# Shaping a minibinder for a DinB family protein

The target is a DinB family protein from a Chloroflexota bacterium: MIEERKSPLIYHLSSLIFVPIIRASRVLRNAARKGIMPRGGGEMANPESVDEIRSKLETERAKLRAAIADTPRDAMLRPFGDGGWSIKDILAHIAMAEQVNVQFAKLMVAKEAPLQLREFAAAYPDFPGEFELDKFNAWMTERWRVKSLEEILAALNDARADTLAWLATLTPAQLERTGEHAVWGKQSVRGMLRILVIHDKFHRGDIEKRKK

The starting minibinder has 76 residues: LNEAAEAMLKSQGTVDISQFESDFEKIAFIIAVYREEIKSLGLNKEQKKEVLKSILEFNGIEVEDDDLDVFVELMR

Modelled complex:
């Protein structure tokens, strides 16, 4: 009677997000035909500036750091519930996800065209074999699982500092460049940076649940 | 617009999100399930927020209005 329920969650957003069988919804199409008028996207409600995005990234990271500031080491390492993720595991995921997604965004600014996986692979020369996102996510997750809490905390600081330094170099036009994200589809650089803000916020909630 | 959300939920059934620990993953999965249907209607931003909010609430997830803004932009 071996119980194997306590494995850490592996964040494979690209592998966990699948498109179920697509349904054509006649009700939705009929509502559109009956004169529910879209206010199509000609209106841009003052898109967030570099400074506003920076402020939100700084604010949410400060809240994240405050959430762990006086958390004992054993509480940081303790597996949680059925999911098994400790606070350390969540922090590792946050750092890894930021590093990877900012690398994609940097290439979007540089290329202005959909990224090819081989262009991304140049940043990860130790990755074995042909670059594939799900295999890359699993490979990265394994590497992060062996890091110490101290290494992960340093990586959080370094990843955010790199993001903020890079963000400061962007023009409004560069914020609007788009590319195809494996999880979120067509995204602008601005959209990917806003994802990082929400990512900190929601995972801070997961951390708070673990603190009791 | 609640009628549109209800039709989507009826045709797809309740999405099984119990496998996810994180509300972020649950929301990302829900968006992946409903994104193309929502986009096919040509809704404006506020209408998309109402539909997405309704779907999330049926799945027991509450989100702030500013967060809905971000998620709706992710579906464009």
């Amino acid at each position: 009677m071996i119980e194997e329920r306590k494995s850490p969650l592996i964040y494979h957003l690209s592998s966990l997000i699948f498109v179920p069988i697509i349904r054509a919804s006649r009700v939705l199409r009929n509502a559109a035909r009956k004169g529910i008028m879209p206010r199509g996207g000609g209106e841009m409600a003052n898109p967030e500036s570099v400074d506003e995005i920076r402020s939100k990234l700084e604010t949410e990271r400060a809240k994240l750091r405050a959430a762990i500031a006086d958390t004992p080491r054993d509480a940081m390492l303790r597996p949680f519930g059925d999911g098994g993720w400790s606070i350390k595991d969540i922090l590792a995921h946050i750092a890894m996800a930021e590093q990877v997604n900012v690398q994609f965004a940097k290439l979007m600014v540089a290329k202005e065209a959909p990224l090819q996986l081989r262009e991304f692979a140049a940043a990860y020369p130790d990755f074995p074999g042909e670059f594939e996102l799900d295999k890359f996510n699993a490979w990265m997750t394994e590497r992060w699982r062996v890091k110490s809490l101290e290494e992960i905390l340093a990586a959080l600081n370094d990843a955010r500092a790199d993001t903020l330094a890079w963000l400061a170099t962007l023009t409004p036009a560069q914020l609007e460049r788009t590319g195809e994200h494996a999880v979120w589809g067509k995204q602008s650089v601005r959209g990917m940076l806003r994802i990082l803000v929400i990512h900190d916020k929601f995972h801070r909630g997961d951390i708070e649940k673990r603190k009791k | 617009l609640n009628e549109a959300a209800e039709a989507m939920l009826k045709s797809q059934g309740t999405v099984d999100i119990s496998q996810f620990e994180s509300d972020f993953e649950k929301i990302a999965f829900i968006i992946a399930v409903y994104r193309e249907e929502i986009k096919s209607l040509g809704l404006n931003k506020e209408q998309k927020k109402e539909v997405l909010k309704s779907i999330l609430e049926f799945n027991g997830i509450e989100v702030e209005d500013d967060d809905l803004d971000v998620f709706v932009e992710l579906m464009r």

The site centers on the target's Trp184 and a helix bearing hydrophobic Ile195, Ile198 and Phe202 alongside charged Arg194, Lys201 and Asp206. The binder meets it mainly with helices 2 and 4. All structures here are computed, so every effect on binding is a prediction rather than a measurement.

Each variant makes replacements in the baseline, the best design so far. Residues belong to the binder unless marked as the target's.

## 1. Ser22Arg+Glu73Asp

Loop residue Ser22 hydrogen-bonds to target Asp206, and Glu73 in helix 4 forms a salt bridge with target Arg194. Is this variant a weaker or stronger partner?

Stronger, the prediction says, and both replacements carry forward. Arg22 lies against target Trp85 and Asp206, while the shorter Asp73 preserves the bridge. Added packing may outweigh repulsion from nearby target Arg210, though neither replacement is tested alone.

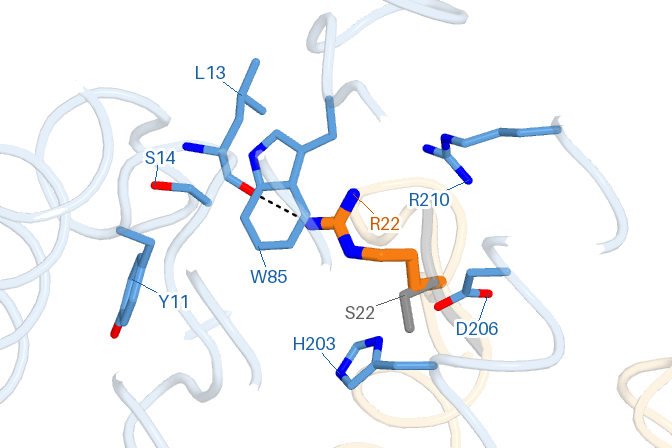
Ser22Arg, with the old side chain gray, the new one orange, and target residues including Trp85, Asp206 and Arg210 blue. The close-ups each come from a single predicted structure, whose polar contacts are dashed; the text counts only contacts that most of the models share.

## 2. Phe29Tyr+Leu74Val+Arg76Gln

Phe29 in helix 2 has no stable contact, Leu74 in helix 4 meets target Trp184, Gly191 and Ile195, and terminal Arg76 grazes target Glu43 and Lys186. Would these replacements be a gain or a loss?

A predicted gain, and all join the baseline. Val74 keeps leucine's contacts, including a backbone hydrogen bond to target Gln187, and now also nestles against that residue. Tyr29 and Gln76 stay unengaged, so the compact valine's fit is a plausible contributor.

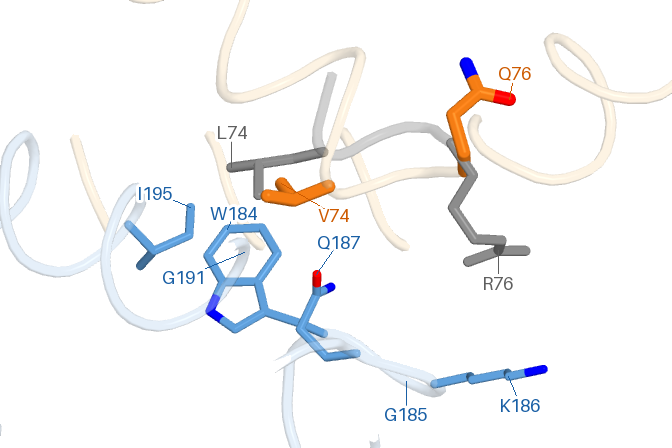
Leu74Val+Arg76Gln with target Trp184, Lys186, Gln187 and Ile195.

## 3. Arg22Ser+Ala28Leu

Arg22 rests on target Trp85 and Asp206, and Ala28 in helix 2 on target Trp184. Would you keep this variant or drop it?

Drop it; predicted binding suffers. Ser22 regains its hydrogen bond, but Leu28 meets target Pro20, and Phe24 and Ile31 leave target Trp184. Leucine may be too bulky for alanine's place beside the ring.

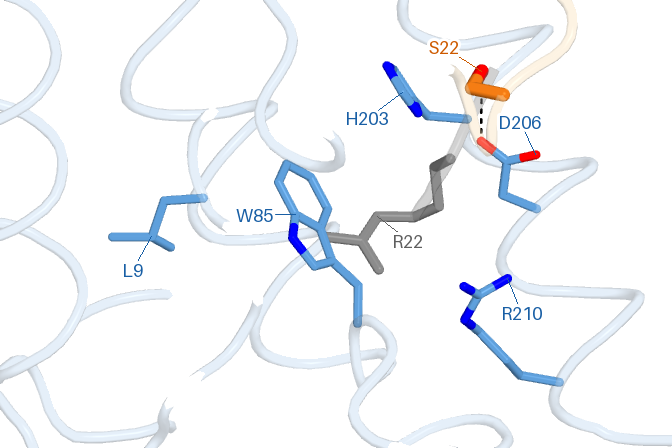
Arg22Ser with target Trp85, Asp206 and Arg210.

## 4. Gln12Tyr+Asp67Ile+Asp73Phe

Gln12 in helix 1 skims target Ile21 and Arg23. In helix 4, Asp67 and Asp73 pair with target Lys201 and Arg194, respectively. Claim: variant and baseline bind about equally. True or false?

False; the variant is predicted to bind worse. Tyr12 remains peripheral. Ile67 and Phe73 still touch those positive residues but cannot balance their charges, which probably costs more than the new packing returns.

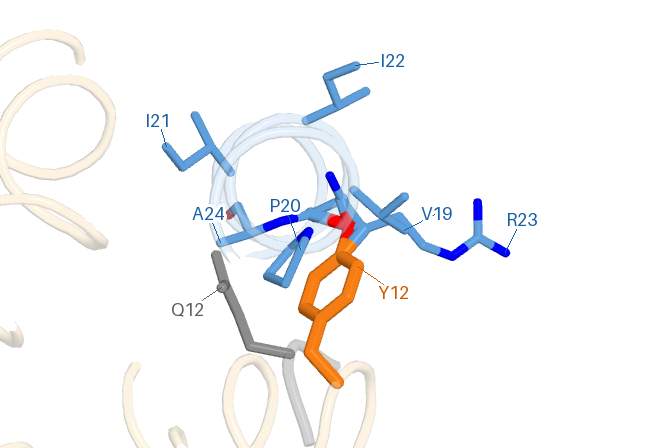
Gln12Tyr with target Val19, Ile21 and Arg23.

## 5. Arg35Ser+Leu41Glu

In helix 2, Arg35 hydrogen-bonds to the backbone of target Trp184, and Leu41 leans on target Leu28. Does this make a weaker or stronger partner?

Weaker, as modeled. Ser35 only brushes target Leu28, Glu41 finds no partner, and Phe71 leaves target Trp184 and Ile195. Serine seems too short to supply arginine's hydrogen bond, though the new charge may also matter.

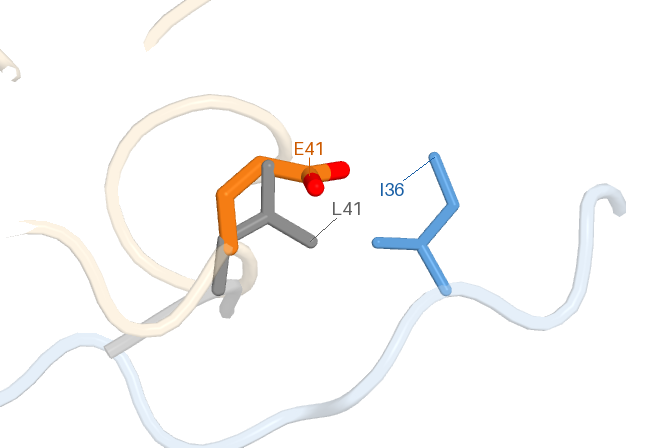
Leu41Glu with target Ile36, the old binder overlaid on the new pose.

## 6. Met8Ile+Leu41Tyr

Met8 in helix 1 makes no lasting contact, while Leu41 touches target Leu28. Would this pair be a gain or a loss?

A computed gain, and both carry forward. The binder shifts, Ile8 stays off the interface, Tyr41 grazes target Ile36, and Asp23 loses a salt bridge to target Lys209. These contacts do not explain the improvement.

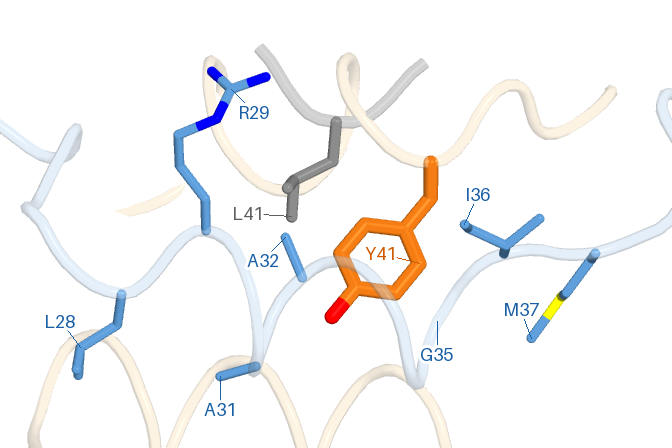
Leu41Tyr with target Leu28, Ala32 and Ile36.

## 7. Arg35Met+Glu64His

Arg35 bonds to the backbone of target Trp184, and loop residue Glu64 pairs with target Lys201. Keep this variant or drop it?

Drop it; modeled binding suffers badly. Met35 disengages, and His64 hardly reaches the lysine. Methionine's side chain cannot donate a hydrogen bond and histidine is mostly neutral, so the lost polar links are the likely cause.

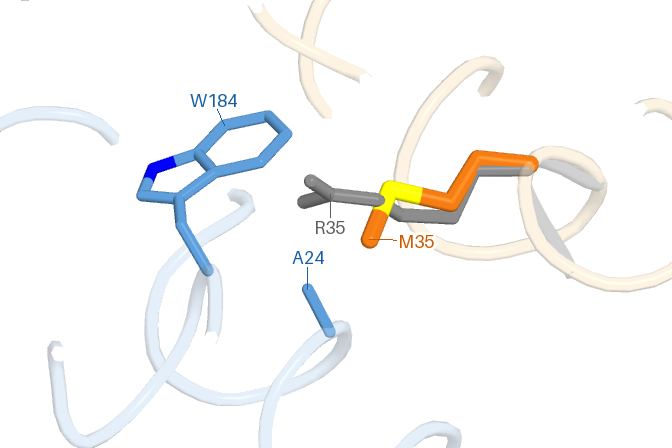
Arg35Met with target Ala24 and Trp184, the old binder overlaid on the new pose.

## 8. Ala4Met+Tyr29Leu+Val74Ile

Ala4 in helix 1 is unengaged, Tyr29 now rests on target Ile22, and Val74 sits among target Trp184, Gln187, Gly191 and Ile195. Claim: binding stays about equal. True or false?

False; predicted binding is worse. Met4 adds no contact, Leu29 moves to target Pro20, and Ile74 keeps valine's partners. Phe71 slips off target Trp184, suggesting that the new shapes disturb neighboring packing.

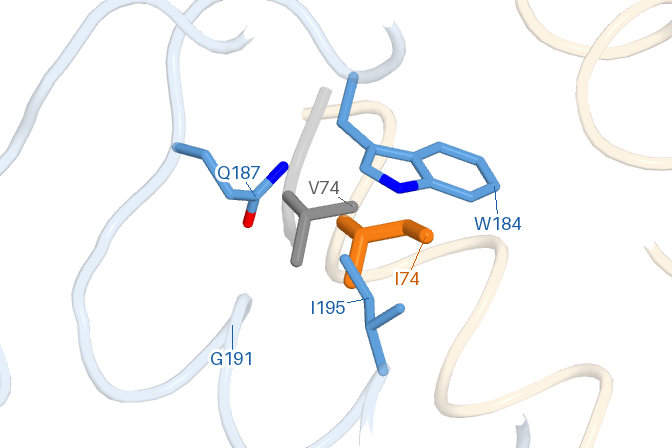
Val74Ile with target Trp184, Gln187, Gly191 and Ile195.

## 9. Phe24Ile+Gln76Glu

Phe24 in helix 2 fits against target Trp184, Ile198, His199 and Phe202, while Gln76 has no regular partner. Is the variant weaker or stronger?

Weaker, by prediction. Ile24 retains only target Phe202, and Glu76 remains free. Isoleucine is hydrophobic too, but apparently cannot span this patch as a flat ring does.

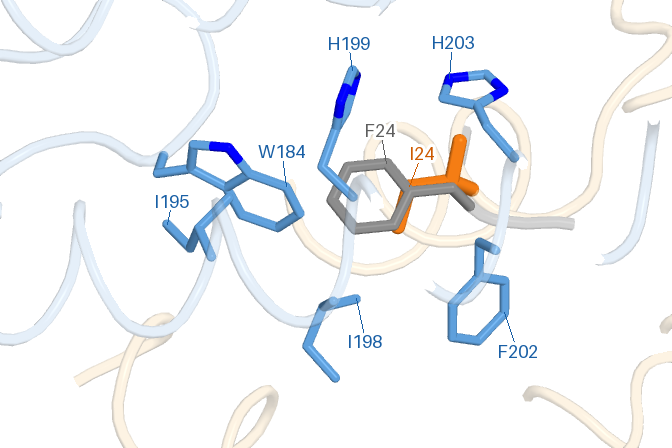
Phe24Ile with target Trp184, Ile198, His199 and Phe202.

## 10. Ala4Ile+Glu25Pro

Ala4 lies off the interface, and Glu25 in helix 2 lightly touches target His12, Ser14 and Ser15. Would these replacements bring a gain or a loss?

A large predicted loss. Neither new residue holds a contact, and Val70 leaves target Ile195. Proline restricts the backbone and lacks an amide hydrogen, so it may distort the helix beside Phe24.

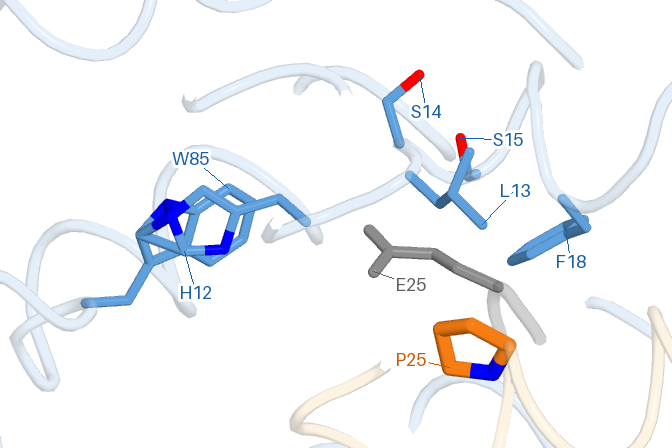
Glu25Pro with target His12, Ser14 and Ser15.

## 11. Phe71Glu+Asp73Trp

Phe71 in helix 4 covers target Trp184, Ile195, Ile198 and Phe202, and Asp73 pairs with target Arg194. Would you keep or drop this one?

Drop it; computed binding falls sharply. Glu71 gains a salt bridge to target Lys201 but abandons target Trp184 and Ile195. Trp73 trades its bridge for packing that extends to target Glu48, Lys56 and Val197. Placing a charge on the hydrophobic patch is probably costly.

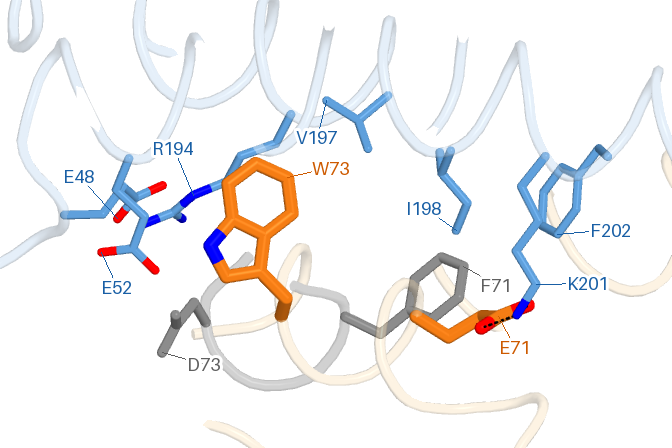
Phe71Glu+Asp73Trp with target Arg194, Ile198, Lys201 and Phe202.

## 12. Tyr29Val+Gln76Pro

Tyr29 contacts target Ile22, and Gln76 is free. Claim: this variant binds about as well as the baseline. True or false?

False; it is expected to bind worse. Val29 still meets target Ile22 and Pro76 brushes target Lys186, while Phe71 loses target Ile195. The local contacts offer no clear explanation.

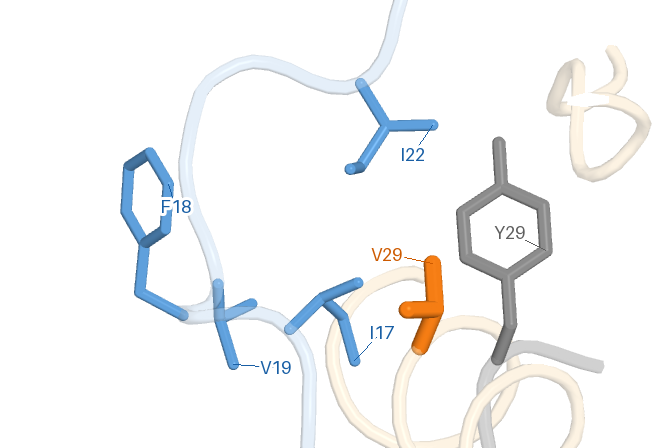
Tyr29Val with target Phe18, Val19 and Ile22.

## 13. Glu25Asp+Asp67Ser

Glu25 skims target His12, Ser14 and Ser15, while Asp67 touches target Phe202 and pairs with target Lys201. Is this a weaker or stronger partner?

Apparently neither, in the prediction, so the baseline stands. Asp25 settles against target Ser14, and Ser67 keeps target Phe202. Neighboring Asp66 takes over the salt bridge, which may cushion the change.

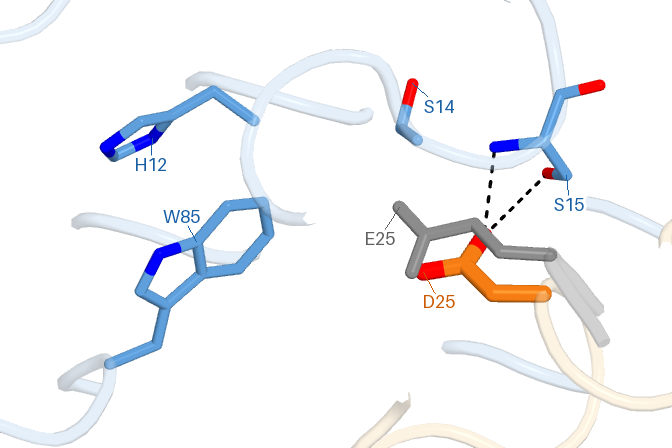
Glu25Asp with target His12, Ser14, Ser15 and Trp85.

## 14. Phe24Pro+Glu25Leu

Phe24 spans the patch from target Trp184 to Phe202, and Glu25 lies loosely by target Ser14. Would replacing both be a gain or a loss?

A heavy loss, as modeled. Pro24 reaches only target Phe202 and His203, Leu25 grazes target Tyr11, and Phe71 leaves target Trp184. Losing the ring and straining the helix could both contribute.

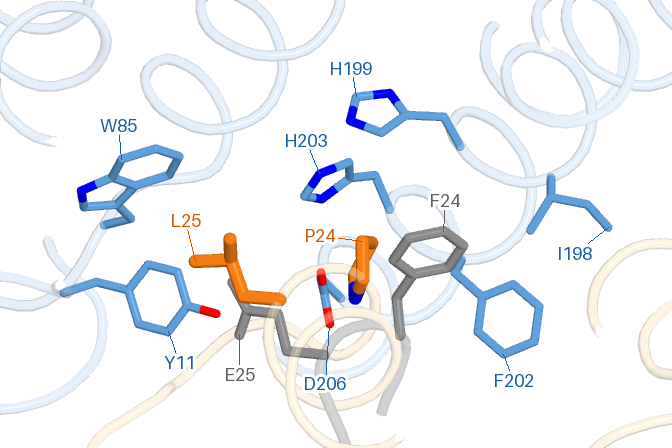
Phe24Pro+Glu25Leu with target Tyr11, Phe202 and His203.

## 15. Phe20Arg+Arg35Lys+Glu36Asp

Loop residue Phe20 and Glu36 in helix 2 lack stable contacts, while Arg35 bonds to the backbone of target Trp184. Keep the variant or drop it?

Drop it; predicted binding suffers greatly. Arg20 gains a salt bridge to target Asp134 and Asp36 stays free, but Lys35 loses the hydrogen bond. Positive charge alone may be no substitute for arginine's reach and bonding geometry.

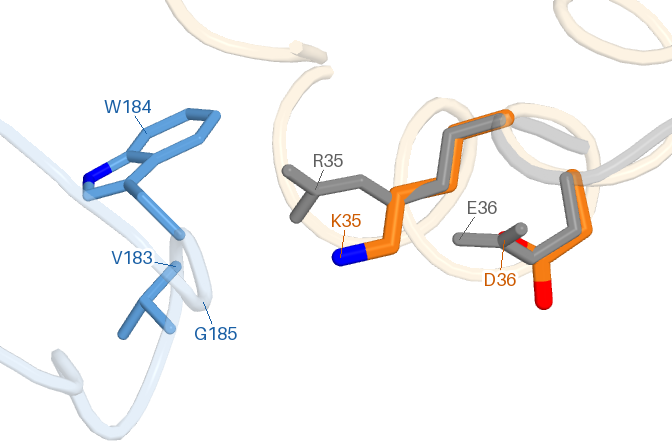
Arg35Lys+Glu36Asp with target Val183, Trp184 and Gly185, the old binder overlaid on the new pose.

## The resulting design

The best design is variant 6, predicted to bind far better than the start. It carries Met8Ile+Ser22Arg+Phe29Tyr+Leu41Tyr+Glu73Asp+Leu74Val+Arg76Gln.

Its sequence is: LNEAAEAILKSQGTVDISQFERDFEKIAYIIAVYREEIKSYGLNKEQKKEVLKSILEFNGIEVEDDDLDVFVDVMQ

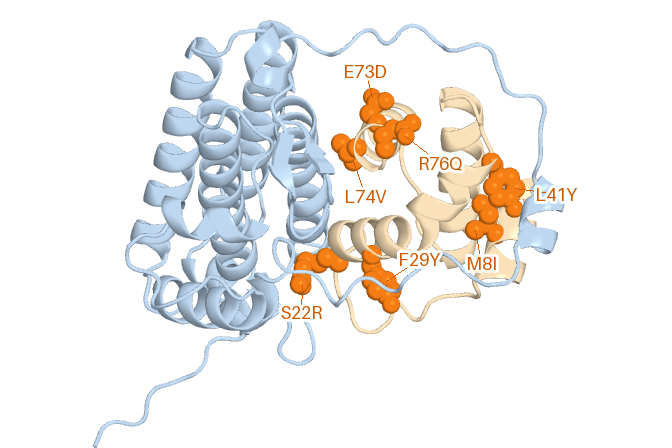
The final complex, with the target pale blue, the binder pale orange and side chains that differ from the start as orange spheres.

## What this target wants

The predictions favor aromatic rings at binder positions 24 and 71, covering target Trp184, Ile198 and Phe202. Hydrophobic Ile27, Ile31 and Val70 extend that surface, with small Ala28 and compact Val74 beside the tryptophan and Tyr29 on target Ile22.

Around this core, they favor Arg35 bonding to the target backbone, Arg22 against target Trp85, and acids facing target Arg194 and Lys201. Asp73, Glu64 and Asp67 supply those charges, although Asp66 may stand in for Asp67.

Because replacements come in groups, each preference is an inference. Still, the predictions argue against proline at 24 or 25, bulk at 28, charge at 71, replacing Arg35, and trading salt bridges for hydrophobic contact.